# Editing a minibinder against GrpE

The target was the nucleotide exchange factor GrpE from Actinomycetes.

Target sequence: MNVLASLRQRRFPAEFRIAPPGPVPDEVPEPPAVAPVPADPSDLSDRDLCEIVTQLWRTTRKIDDRGGAADVPRNQRQANRHLRQAWDRLAEAGIRVKDYDGARFDPGLDLEVIAYQEEPGVVGQTVLETVRPAVVRGGRRIQAPQVIVAIPTKETAHGDLP

Starting binder: MSERLRELIRRIINKIEDPELKREVRYKIMRYREQIGEEKLINLLDYLEDKSVETILNIILMLS

Predicted starting complex, target first:
Amino acid sequence: MNVLASLRQRRFPAEFRIAPPGPVPDEVPEPPAVAPVPADPSDLSDRDLCEIVTQLWRTTRKIDDRGGAADVPRNQRQANRHLRQAWDRLAEAGIRVKDYDGARFDPGLDLEVIAYQEEPGVVGQTVLETVRPAVVRGGRRIQAPQVIVAIPTKETAHGDLP
Amino acid sequence: MSERLRELIRRIINKIEDPELKREVRYKIMRYREQIGEEKLINLLDYLEDKSVETILNIILMLS
Repeated sequence: MNVLASLRQRRFPAEFRIAPPGPVPDEVPEPPAVAPVPADPSDLSDRDLCEIVTQLWRTTRKIDDRGGAADVPRNQRQANRHLRQAWDRLAEAGIRVKDYDGARFDPGLDLEVIAYQEEPGVVGQTVLETVRPAVVRGGRRIQAPQVIVAIPTKETAHGDLP
Repeated sequence: MSERLRELIRRIINKIEDPELKREVRYKIMRYREQIGEEKLINLLDYLEDKSVETILNIILMLS
């Protein structure tokens, strides 16, 4: 009856994971994709940066939309100053955002159009609103902008009602 | 379909009172998902979530 010997073997699993030294040379179809080097904890990935910057951009636009500028409360003025400082630090780090609101739409632009809307008085296609900004990091675009494009109304939208 | 997209659709639809408009908007959204994919649709619906019902209808009913 050697139950004690069995228990002693379980104290240290044999794979203390001194990684097995040998890859299987005859069966390794490809090295593991080393796609994500574990990020340096101090470095934001492009994806995480775009998510943060996009939310910051959306927040900034919401605050701007509230205001008649003449009547901005003190708390909002302080928040605006903090937002501006955050944008300044991002710009110093080489991070820029761009929206295309009001720009003339050109199919050669690298914009992602997610909806079209007929607008009275529009002559040619223009960007009605940017819903996600372009983000550039160190001169490299890491996020394409997404926009809603205004298009001319059809002249007889009131219809060919008989 | 992701849970986030499902929830955004539910929130948009719940802002509409007219049952026929609800049905039409749901149909347009589901059709458009096939055209542009879930990520772009999430961004569109996320943008629309705080817009007036009139703006939501004007944009969504114009989707092809």

Every structure and binding outcome here was predicted by computation, and none was measured.

## L44D

L44D caused a large predicted loss against the parent (the best design so far, here the starting binder). L44, in binder helix 3, had packed against target I114 and A115, and the mutant could not be placed reliably on the target. Burying a carboxylate against those nonpolar residues was probably costly.

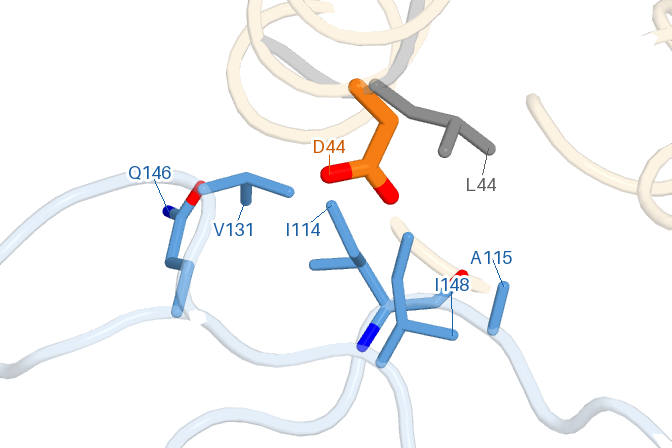
L44D overlaid on the parent's pose near target I114, A115 and I148, with the old side chain gray, the new one orange and target residues blue. Each close-up shows one of several predicted models, with close polar atoms joined by dashes; the text counts only contacts that most of the models share.

## K40L

A large predicted loss followed K40L. The helix 3 lysine had rested against target I114, whereas the mutant's binding mode was uncertain. Leucine kept the hydrophobic character, so lysine's reach or charged tip may have mattered too.

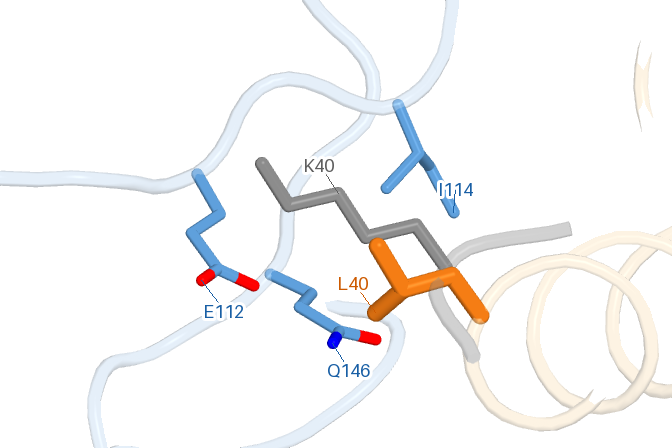
K40L with target E112, I114 and Q146.

## N43F and D46E

Together, N43F and D46E produced a large predicted loss. In helix 3, N43 had hydrogen-bonded to target Q146, and D46 had formed a salt bridge with target R58. The mutant had no dependable placement. Phenylalanine cannot supply that hydrogen bond and glutamate reaches farther than aspartate, so either edit could have contributed.

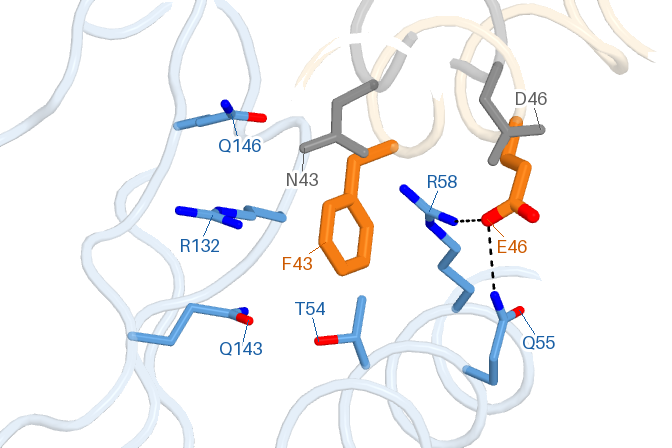
N43F and D46E near target R58, R132 and Q146.

## K51Y and I59Q

The K51Y/I59Q mutant showed a predicted loss. Binder loop residue K51 had no consistent partner, while I59 in helix 4 had packed against target Q117. The new complex was poorly defined. A polar amide at 59 may have weakened the packing, though K51Y could not be excluded.

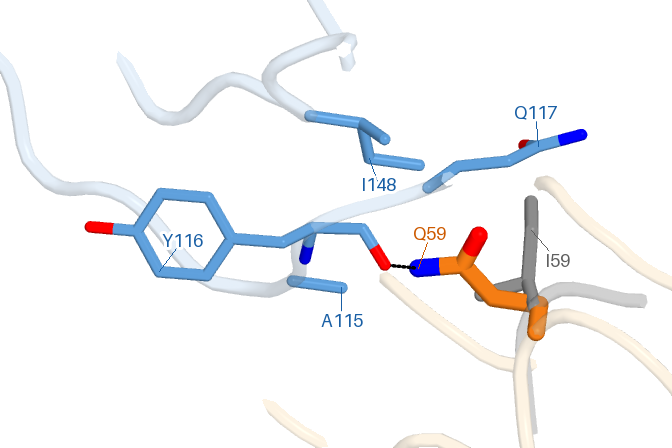
I59Q beside target A115, Y116 and Q117.

## Y32L

Y32L led to a large predicted loss. From helix 2, the tyrosine had both packed against target I114 and hydrogen-bonded to its backbone. Leucine lacks the ring and the hydroxyl, which plausibly explains why this mutant found no convincing fit.

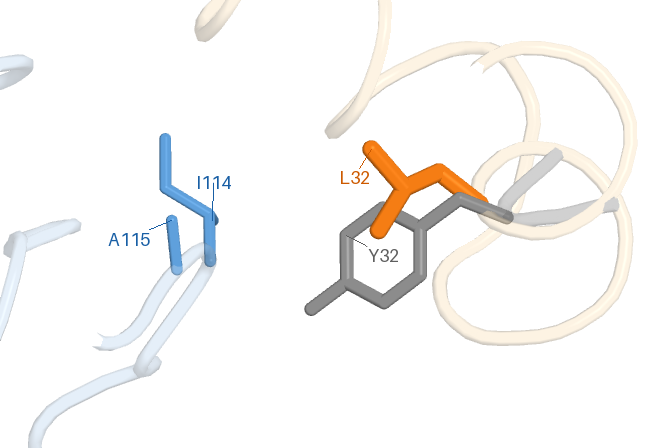
Y32L overlaid on the parent's pose, with target I114 and A115.

## N43E

On its own, N43E brought a large predicted loss and left the binder's placement unresolved. Asparagine had hydrogen-bonded to target Q146. Glutamate is longer, charged and unable to donate a hydrogen bond, so this helix 3 site seemed to need a compact, neutral amide.

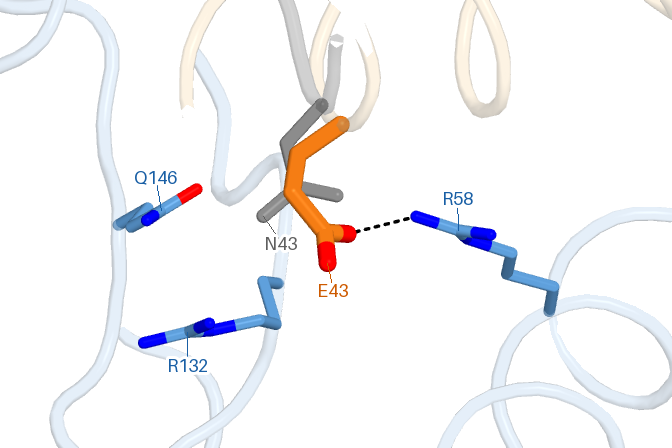
N43E among target R58, R132 and Q146.

## E39K and L63D

Combining E39K with L63D gave a large predicted loss, with no trustworthy binding mode. E39 in helix 3 had formed a salt bridge with target R132, and L63, in the binder's tail, had grazed target I114 and A115. Charge repulsion at 39 and a carboxylate beside nonpolar residues at 63 were both plausible causes.

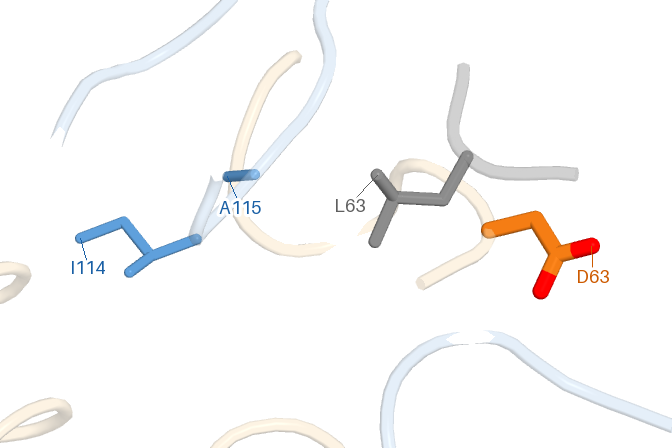
L63D near target I114 and A115.

## E39I and Y47E

The outcome of E39I with Y47E was a large predicted loss. Besides E39's salt bridge, the parent had used Y47 in helix 3 to cover target E129, V131 and I148 and to hydrogen-bond with E129. The mutant could not be positioned with confidence. Glutamate likely covered that patch poorly and repelled E129, but the salt bridge was removed at the same time.

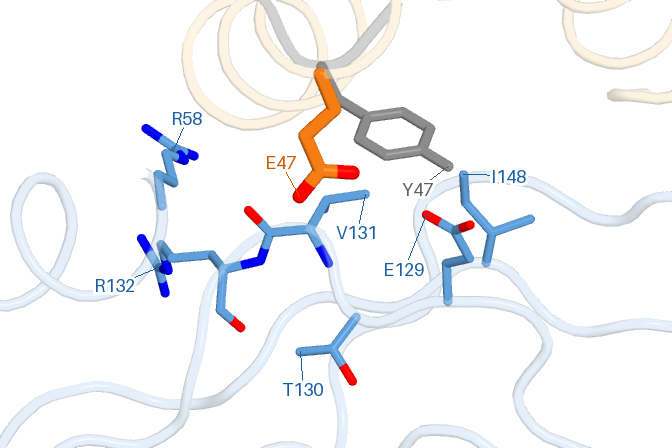
Y47E overlaid on the parent's pose, with target E129, V131 and I148.

## L21I and L57V

L21I and L57V yielded a predicted gain, and this mutant became the parent. Neither position, in binder helices 2 and 4 respectively, touched the target consistently before or after. Contacts therefore did not explain the result, although these β-branched side chains may have adjusted the binder's own packing.

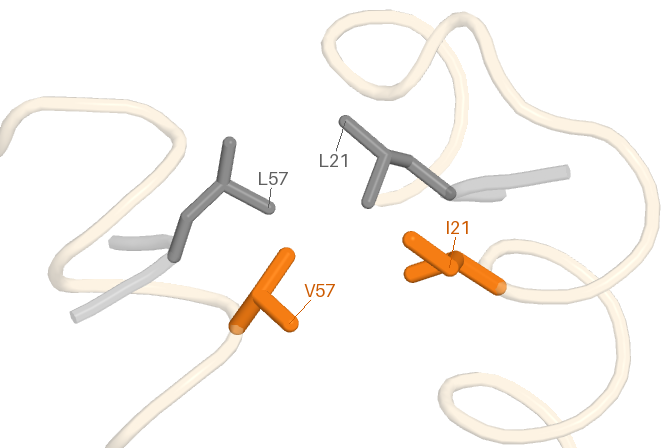
L57V and L21I, with no target residue close enough to draw.

## I59L

I59L added a predicted gain and was carried forward. Isoleucine had packed against target Q117, while leucine reached both Q117 and A115. Moving the branch one carbon outward apparently let helix 4 fit the target strand better without losing hydrophobicity.

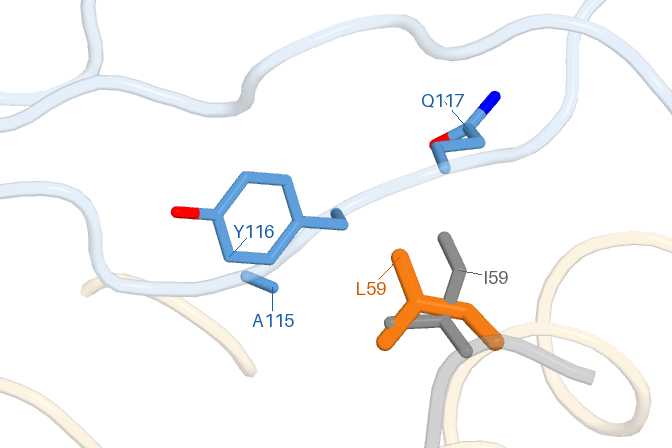
I59L against target A115, Y116 and Q117.

## E39M and T55Y

Pairing E39M with T55Y resulted in a large predicted loss and an ill-defined complex. Methionine could not maintain the salt bridge to target R132. T55 in helix 4 had only brushed target Q117, and a bulky ring may have crowded that spot. The two effects could not be separated.

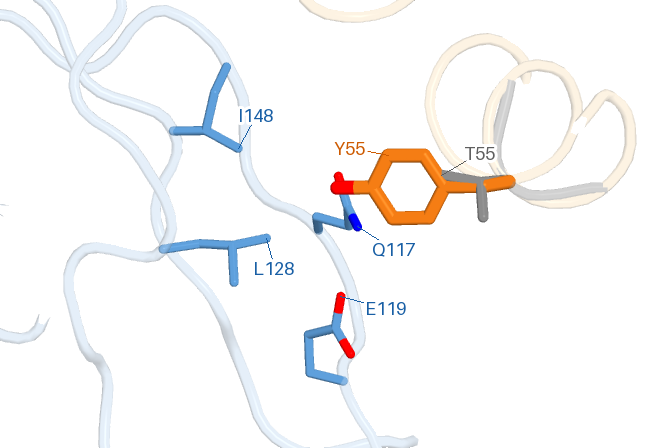
T55Y overlaid on the parent's pose, with target Q117, E119 and L128.

## I12V

I12V left predicted binding essentially unchanged, so the parent was retained. This helix 1 position made no regular target contact with either side chain, and the binder seemed to tolerate having one carbon fewer there.

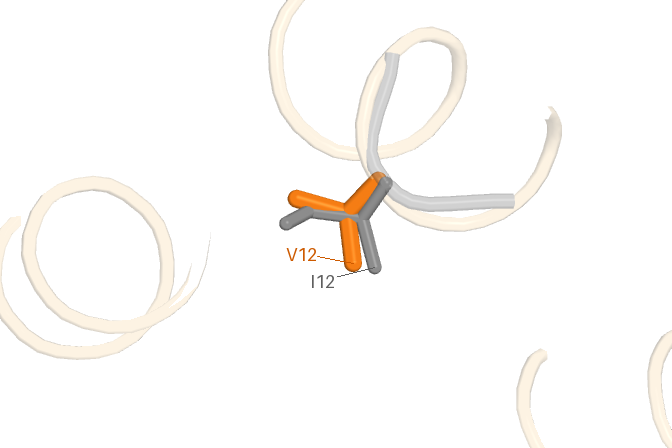
I12V, with no target residue near enough to show.

## K51N and L59A

With K51N and L59A came a large predicted loss and no reliable placement. Binder K51 had lightly touched target E129, while L59 had packed against target A115 and Q117. Alanine was probably too short to fill that space, though removing the lysine could also have mattered.

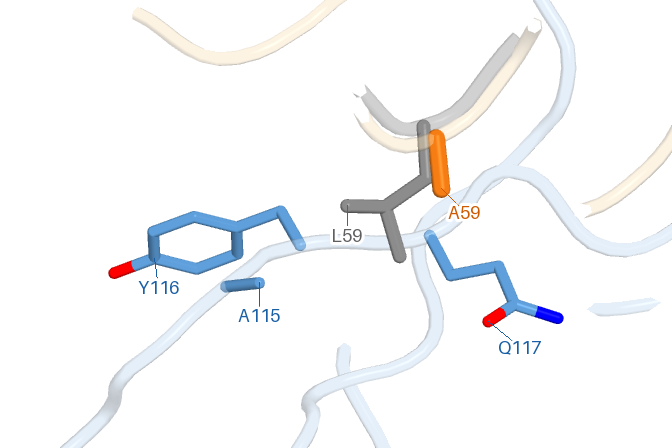
L59A overlaid on the parent's pose, with target A115, Y116 and Q117.

## I36R

I36R delivered a large predicted gain and was kept in the new parent. Isoleucine at this helix 2 position had no lasting target contact, but arginine hydrogen-bonded to the backbone of target V113. Its long side chain and donor-rich tip likely suited an exposed carbonyl in that loop, adding an anchor beside the one from binder Y32.

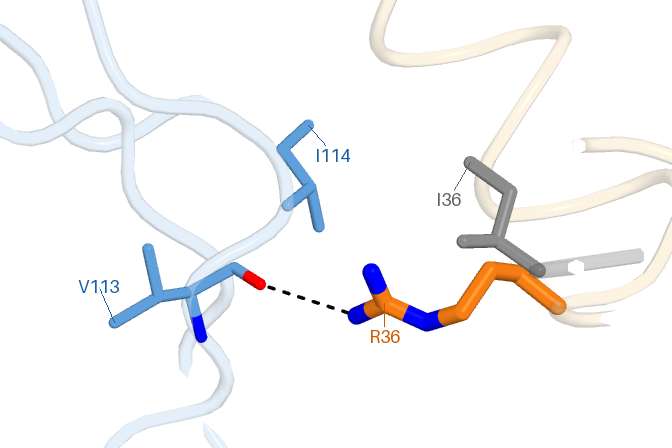
I36R with target V113 and I114.

## L44M and L63K

The L44M/L63K mutant registered a large predicted loss. Methionine still packed against target A115, as L44 had, whereas lysine gave up L63's light contact with target I114 and A115. That small change did not clearly account for the size of the loss. A charge near the nonpolar patch or a poorer methionine fit may have contributed.

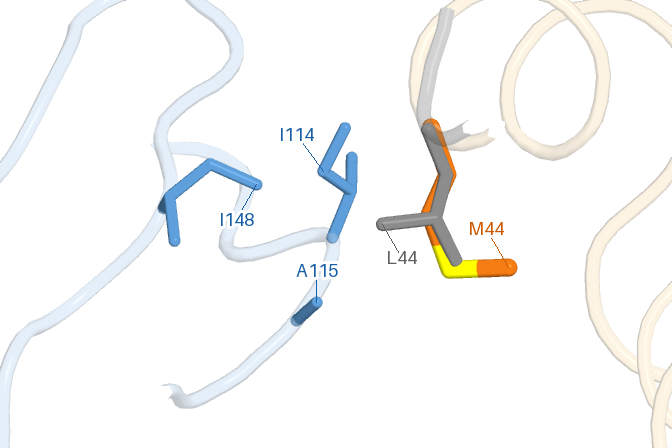
L44M beside target I114, A115 and I148.

## K40S

For K40S, the result was a large predicted loss. In this parent, K40 had formed a salt bridge with target E112 and packed against I114. Serine traded both for a hydrogen bond to target Q146, and binder L44 also lost its packing on A115. Taken with K40L, this suggested that the site needed both a long aliphatic stem and a positive tip.

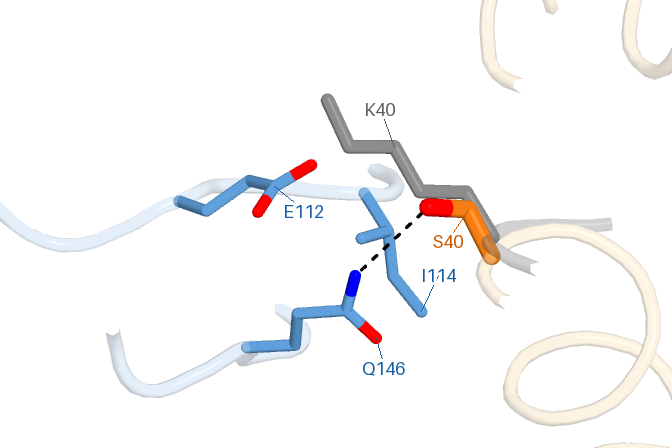
K40S with target E112, I114 and Q146.

## The resulting design

The best design carried L21I, I36R, L57V and I59L. It showed a large predicted gain over the starting binder, with a confidently modelled interface.

Final binder: MSERLRELIRRIINKIEDPEIKREVRYKIMRYREQRGEEKLINLLDYLEDKSVETIVNLILMLS

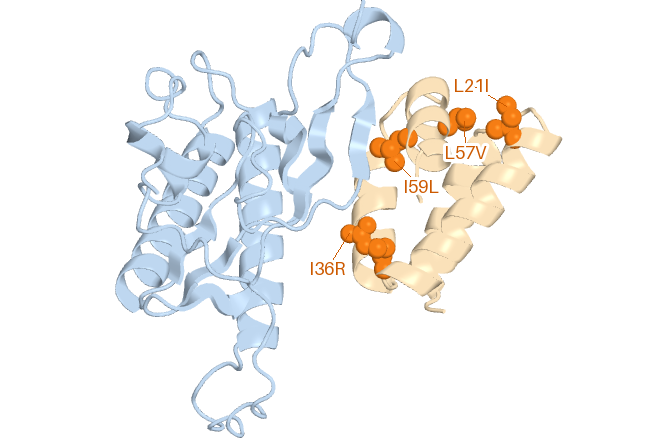
The whole final complex, with the target pale blue, the binder pale orange and side chains that differ from the start as orange spheres.

## What GrpE wants from a binder

The predictions favored a binder that grips the target's E112–I114 loop with long side chains. Binder Y32 and R36 hydrogen-bonded to the backbone of I114 and V113, while K40 paired with E112 and lay against I114.

Along the target strands, they favored nonpolar packing: leucine at binder 44 against A115, and at 59 against A115 and Q117. Binder M62 also packed against E118, though it was never varied. Y47 covered E129, V131 and I148, and in the final design it hydrogen-bonded to Q117.

At the polar side of the site, the models preferred asparagine at binder 43, bonded to target R58 and Q146. An acid at 39, facing R132, also looked worth keeping, although that position, like 47, was only edited in pairs.

The predictions argued against a carboxylate at 44 or 43, leucine at 32, and a shorter, uncharged residue at 40. More tentatively, they disfavored charge at 63, bulk at 55, and small or polar residues at 59.